# Designing a nanobody against a tetratricopeptide repeat protein

The surface this nanobody covers is mostly helical. It combines a patch of aromatic and small hydrophobic side chains, a stretch rich in amides, and scattered charges of both signs. It belongs to a tetratricopeptide repeat protein from Gammaproteobacteria.

Target sequence, possibly a single domain: MLLDGYNTVKSLSKAAERGDAKAQGMLGTMYLEGKGVTQDYAQAYIWSAVAFANGNSDAQNGLDIAQKNLTPTALKEADDKARRYFEQNRNQSAL

Starting nanobody: QVQLVESGGGLVQAGGSLRLSCAASGFTFSTKTMAWYRQAPGKEREWVAAIAGLSGFTRYADSVKGRFTISRDNAKNTVYLQMNSLKPEDTAVYYCNVRYLDDSGIYTNYWGQGTQVTVSA

Structure prediction before any mutation:
Amino acid sequence: MLLDGYNTVKSLSKAAERGDAKAQGMLGTMYLEGKGVTQDYAQAYIWSAVAFANGNSDAQNGLDIAQKNLTPTALKEADDKARRYFEQNRNQSAL
Amino acid sequence: QVQLVESGGGLVQAGGSLRLSCAASGFTFSTKTMAWYRQAPGKEREWVAAIAGLSGFTRYADSVKGRFTISRDNAKNTVYLQMNSLKPEDTAVYYCNVRYLDDSGIYTNYWGQGTQVTVSA
């Protein structure tokens, strides 16, 4: 079980990139806590926002925590990235 | 002090439309997830829709998807619920909600006083 946190992040990242809202929320939480990845509140925000948009109600917790730990500028940048990511990937499920 | 004031409720026939508004004050509105809930007589309050702060991402209960649209105007500190194709089962008091995380890590929910929506057959 080498690097359990790393393998978990890799599995979640693949599922999250396919649009799995639960995996997206879990990935956001891992970035909040720095488990299996370096802690990154901007990435936590991005994944939590996309999870929220895809129907994961628990992702609001990740949004709230990440927001409190980001400057207004960093929050705006993370929010713009989340919006762009969601728009890019929303149409892929139709293919 | 957090205040949420709903308006726009009323009596409408099935198939009709209403637009609810919620004017918010006493907190930093633009970054907070806002939600609408409703409570029919004899039932527990149920979630209807939510809208994230800056992103504006929305979520809807299955019972209202495709009929209701939540939106916000951060310049006016106001959240809206556009309700189309109304059904008698949408009859309820509709509540505006904000939940936010304080510096101690405690979530607090704030509610408005509600606005009555009545949909007649």

Residues are numbered sequentially along each chain, without an antibody numbering scheme. All structures and binding outcomes here are computed, not measured.

At the start, the binder's CDR2 loop covers target F52 and reaches D79 and R83. CDR3 lies along target Q60 to K68, and CDR1 touches target F52, Q60 and Q67. Every mutation is in the binder, and each variant is compared with the baseline, the best design so far.

## T33→N, A50→W and S55→W

Together these mutations are predicted to weaken binding. In the baseline, binder T33 packs against target F52 and Q60, A50 grazes F52, and the S55 backbone hydrogen-bonds to target D79. The variant has no reliable pose. The tryptophans may crowd the interface, but no single mutation can be blamed.

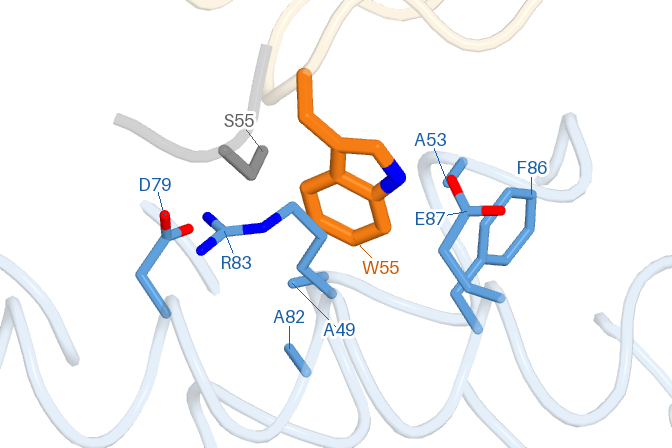
S55→W near target D79, A82 and R83, with the old side chain gray, the new one orange and target residues blue. These views use one predicted model apiece and draw its polar contacts as dashes; the description keeps to bonds found in a majority of the models.

## Y107→R

This mutation is predicted to weaken binding sharply. The CDR3 tyrosine rests on target N61 and D64 and hydrogen-bonds to the N61 backbone. Arginine might seem a natural partner for that aspartate, yet the complex becomes uncertain, perhaps because the ring's packing is lost.

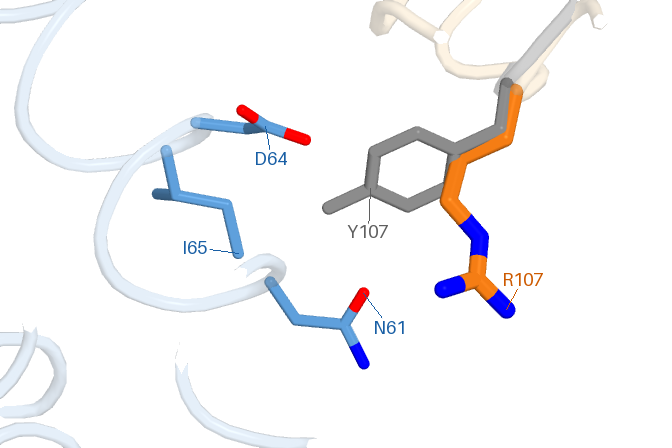
Y107→R laid onto the baseline pose, with target N61, D64 and I65.

## T33→P and I106→T

Binding is predicted to weaken greatly, and no dependable pose emerges. Binder I106 has no steady target contact, whereas T33 sits against target F52 and Q60. Proline removes a hydroxyl and constrains the backbone, which could disturb CDR1, though the mutations' effects cannot be separated.

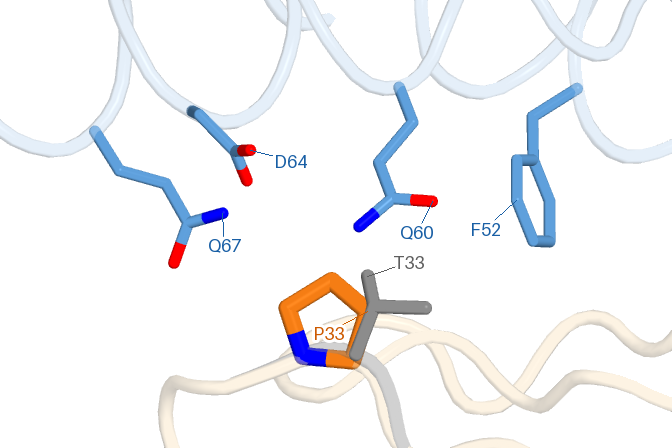
T33→P laid onto the baseline pose, with target F52, Q60, D64 and Q67.

## T33→P and Y107→R

This pair is also predicted to weaken binding severely. It replaces side chains that meet target F52 and Q60 on one side and N61 and D64 on the other. The binder's placement is unresolved, so proline evidently does not compensate for the arginine.

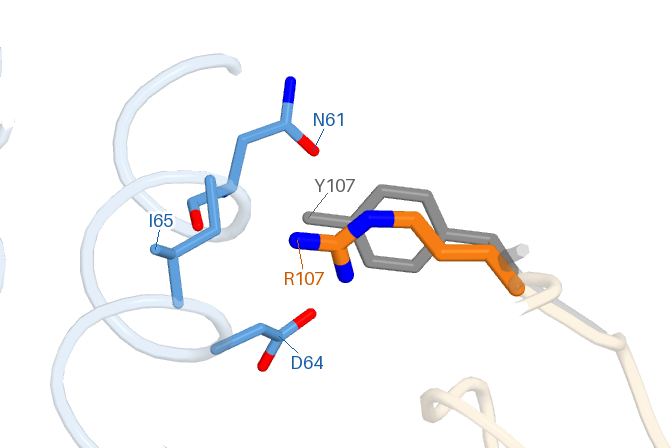
Y107→R laid onto the baseline pose, beside target N61, D64 and I65.

## T33→P, A52→V and Y107→R

This combination is predicted to strengthen binding and becomes the baseline. Binder A52 packed only against target F52, while valine also reaches Q60 and L63. Binder P33 keeps target Q60 but leaves F52, and R107 hydrogen-bonds to target N61. Along CDR2, L54 gains target Y45 and K76, while F57 gives up target F52 and F86.

Only the valine distinguishes this variant from the previous one, so it earns the credit in this background. Its extra methyl groups probably fill a hydrophobic gap and steady the loop.

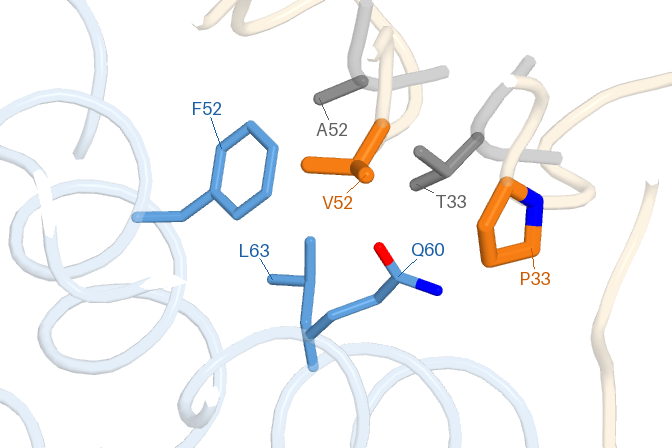
A52→V and T33→P, with target F52, Q60 and L63.

## D102→W

The tryptophan is predicted to strengthen binding and is carried forward. The CDR3 aspartate only brushed target K68, and its replacement has no steady target contact. Elsewhere, binder R59 gains a hydrogen bond to target S57 and R107 one to the target N61 backbone, while P33 and V52 ease away from target Q60. The benefit may come indirectly, through loop shape.

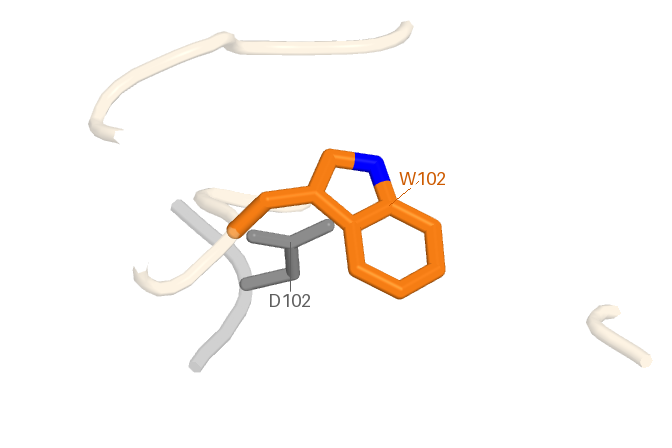
D102→W, with no target residue close enough to draw.

## R99→N

Predicted binding stays about the same, and the baseline keeps R99. This CDR3 arginine hydrogen-bonds to target N61, whereas the shorter asparagine just grazes Q60. Binder P33 and V52 regain their packing against target Q60, possibly offsetting the loss.

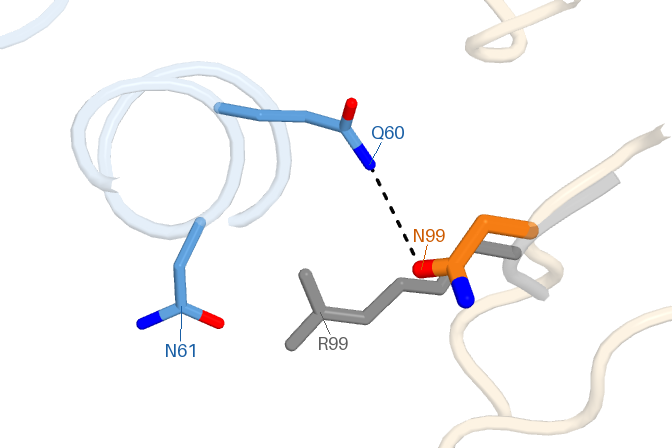
R99→N, with target Q60 and N61.

## S104→D

An aspartate here is predicted to weaken binding. Neither side chain at this CDR3 position touches the target steadily. Binder V52 loses its packing against target L63, but the contacts do not explain how that follows.

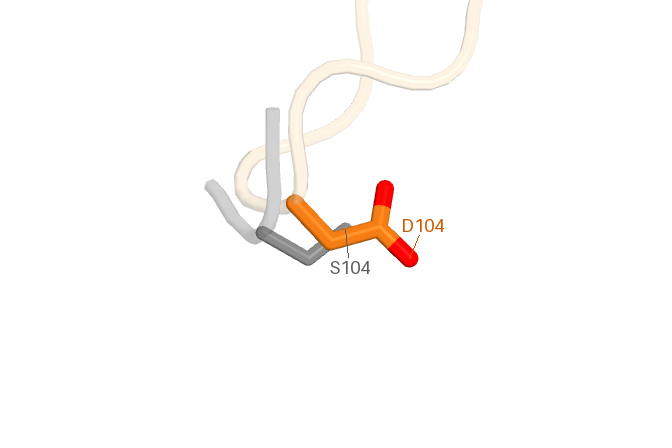
S104→D, with no target residue near enough to show.

## R99→T

Threonine is predicted to weaken binding. Like asparagine, it gives up the hydrogen bond to target N61 and only skims Q60, so that loss alone is an unlikely cause. This time binder L101 also comes off target K68, suggesting that the branched side chain shifts CDR3.

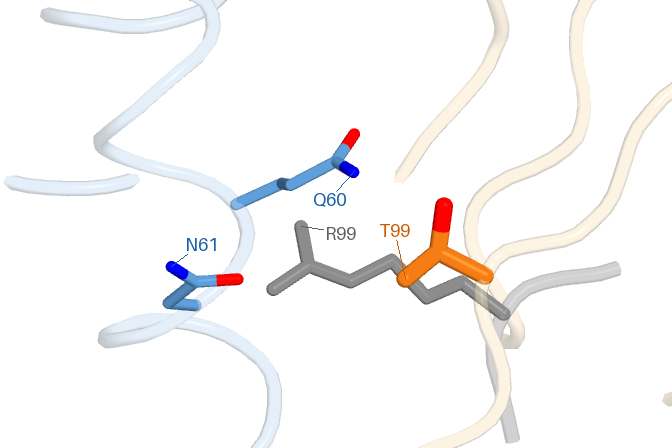
R99→T, with target Q60 and N61.

## G56→E, F57→M and T58→F

These CDR2 mutations are predicted to weaken binding heavily. In the baseline, the binder G56 backbone hydrogen-bonds to target R83, F57 lies against target A49, A53, A82 and R83, and T58 makes only glancing contact. No trustworthy pose remains. Losing either glycine's backbone freedom or the aromatic ring could be responsible.

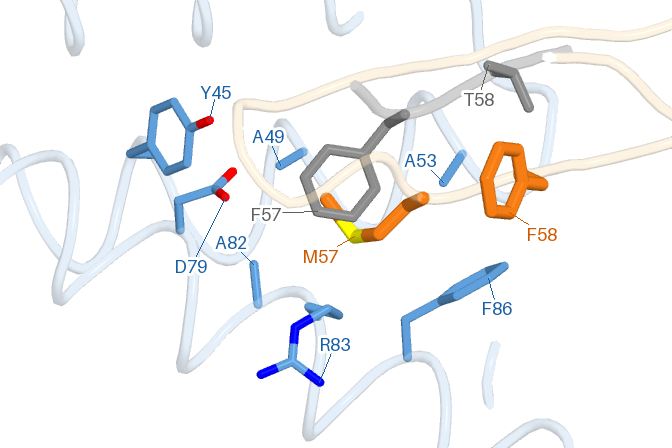
F57→M and T58→F, with target residues including A49, A53, A82 and R83.

## V52→T

This small substitution is predicted to weaken binding drastically, leaving the pose in doubt. Threonine has nearly valine's shape, but puts a hydroxyl in place of a methyl against target F52 and L63. Burying a polar group without a partner is costly, so the site appears to need hydrophobicity as well as size.

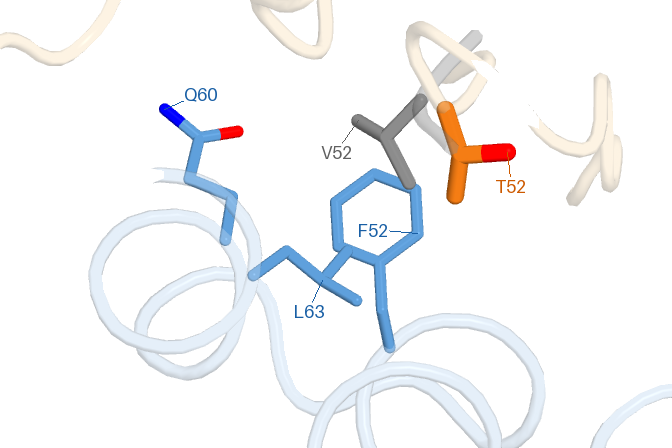
V52→T, with target F52, Q60 and L63.

## G53→R, L54→N and D103→L

The trio is predicted to weaken binding by a wide margin, and the model cannot place the binder reliably. Binder G53 lies close to target Y45, L63 and Q67, L54 nestles against target L75, K76 and D79, and D103 forms a salt bridge with target K68. Crowding, lost hydrophobic contact and a lost charge pair are all plausible causes.

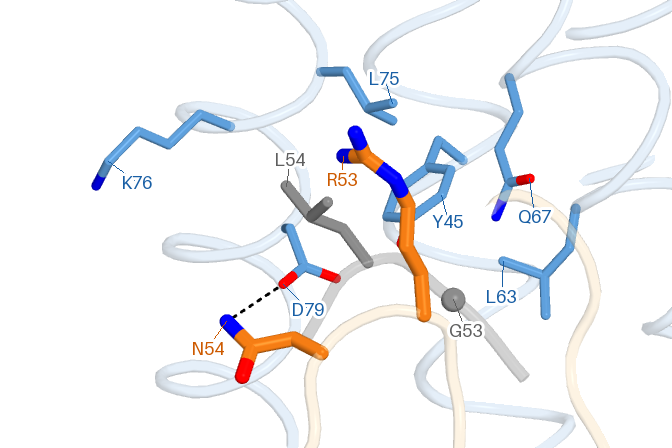
L54→N and G53→R, with target residues including Y45, L63, Q67 and L75.

## F57→E

With glutamate, binding is predicted to weaken steeply and the pose is uncertain. The binder's phenylalanine covers target A49, A53 and A82 and leans on R83. A carboxylate could in principle pair with that arginine, but is probably a poor cover for the nonpolar alanines.

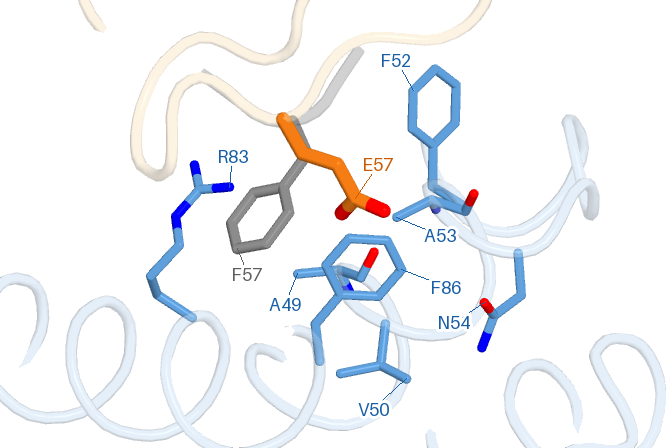
F57→E laid onto the baseline pose, with target residues including A49, A53, R83 and F86.

## P33→E

This CDR1 mutation is predicted to weaken binding greatly. The proline only lightly touches target Q60 and D64, and the glutamate variant yields no credible complex. A longer, negative side chain so near target D64 may be repelled.

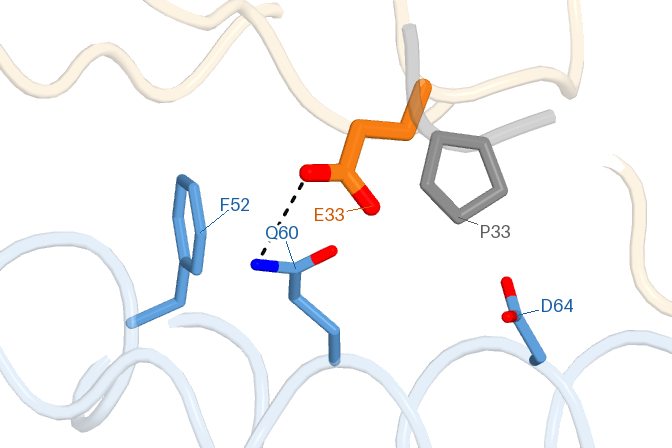
P33→E, with target F52, Q60 and D64.

## T31→N, P33→Q and R99→Q

These amides are predicted to weaken binding substantially. Both glutamines hydrogen-bond to target Q60, and binder Q33 packs against target F52. However, binder position 31 loses its backbone hydrogen bond to target Q67, and position 99 its bond to N61. CDR2 also drops hydrogen bonds to target Y45 and R83. The new contacts seem to come at the expense of the wider fit.

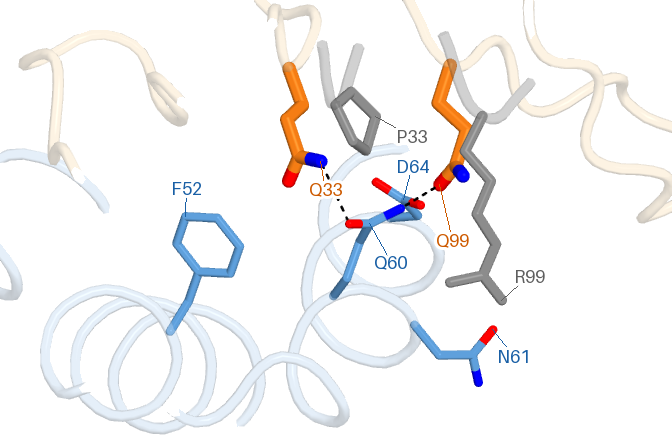
P33→Q and R99→Q, with target F52, Q60, N61 and D64.

## S55→D

A large weakening of binding is predicted, with no settled pose. The binder's serine now hydrogen-bonds to both target D79 and R83. Aspartate might suit the arginine, but cannot normally donate a side-chain hydrogen bond to D79 and would probably repel it.

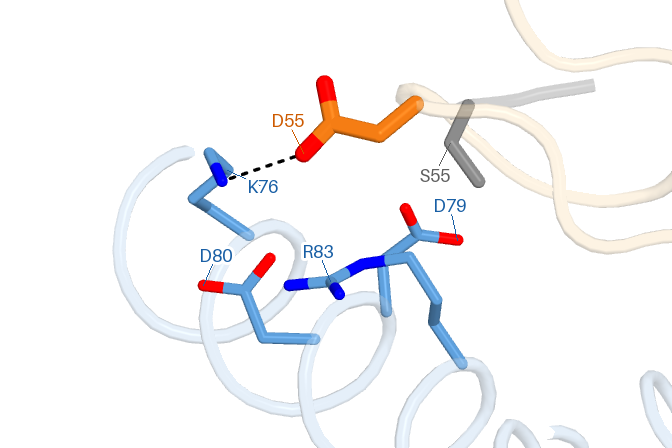
S55→D, with target K76, D79, D80 and R83.

## A50→N, L101→F and R107→A

This set is predicted to weaken binding severely, and the binder's position is unclear. Binder A50 skims target F52, and L101 fits against target D64, I65 and K68. Binder R107 by now has a salt bridge with target D64 alongside its hydrogen bond to N61. Alanine can supply neither, though the other mutations may share the blame.

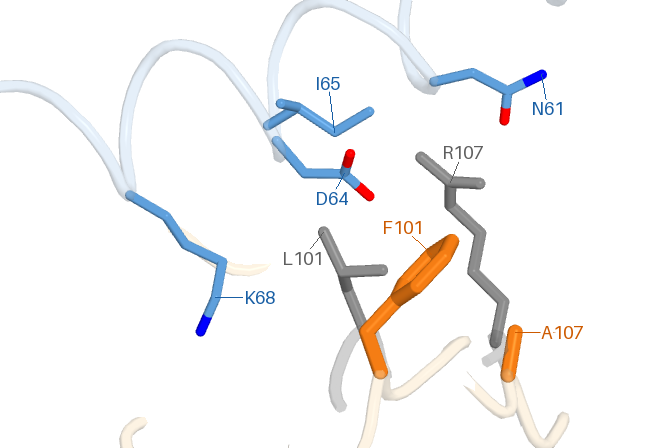
L101→F and R107→A laid onto the baseline pose, with target N61, D64, I65 and K68.

## F29→I and I106→V

The pair is predicted to strengthen binding and joins the baseline. Neither position, in CDR1 and CDR3 respectively, steadily touches the target before or after. Smaller hydrophobic side chains may help the loops settle, but the contacts offer no explanation.

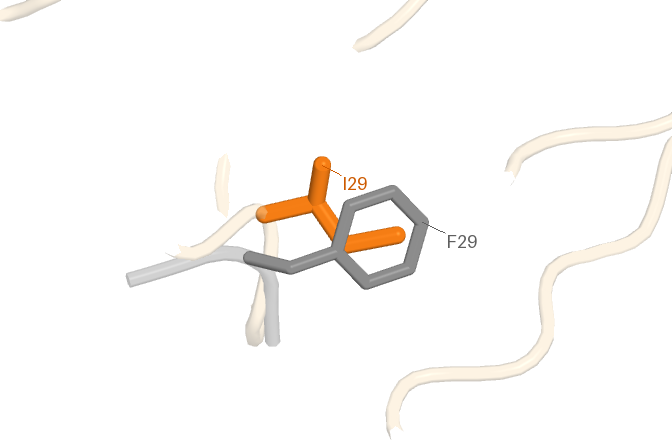
F29→I, with no target residue close enough to draw.

## The resulting design

The best design carries F29→I, T33→P, A52→V, D102→W, I106→V and Y107→R. It is predicted to bind far more strongly than the start, with a confidently modelled interface.

Final nanobody: QVQLVESGGGLVQAGGSLRLSCAASGFTISTKPMAWYRQAPGKEREWVAAIVGLSGFTRYADSVKGRFTISRDNAKNTVYLQMNSLKPEDTAVYYCNVRYLWDSGVRTNYWGQGTQVTVSA

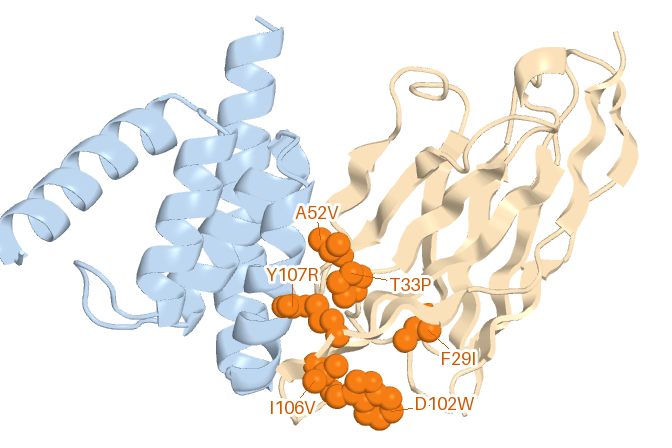
The whole final complex, with the target pale blue, the binder pale orange and side chains that differ from the start as orange spheres.

## What this target wants from a binder

The predictions favor a hydrophobic CDR2: valine at binder position 52 against target F52 and L63, leucine at 54 against target L75, and phenylalanine at 57 over target A49 and A82. A small, neutral hydrogen-bonding residue at binder position 55 suits target D79 and R83, with binder G56 bonding to R83 through its backbone.

Along the rest of the surface, the favored design uses binder T31 for target Q67, R59 for target F52 and S57, and L101 for target I65. Salt bridges link binder D103 to target K68 and binder R107 to target D64. Binder P33 and R107 succeed only in designs that also have V52, while position 99 accepts arginine or asparagine.

The predictions disfavor a hydroxyl at binder position 52, threonine at 99, and acidic side chains at 33, 55, 57 and 104. Loop residues without steady target contacts also deserve attention, since changing them can move predicted binding in either direction.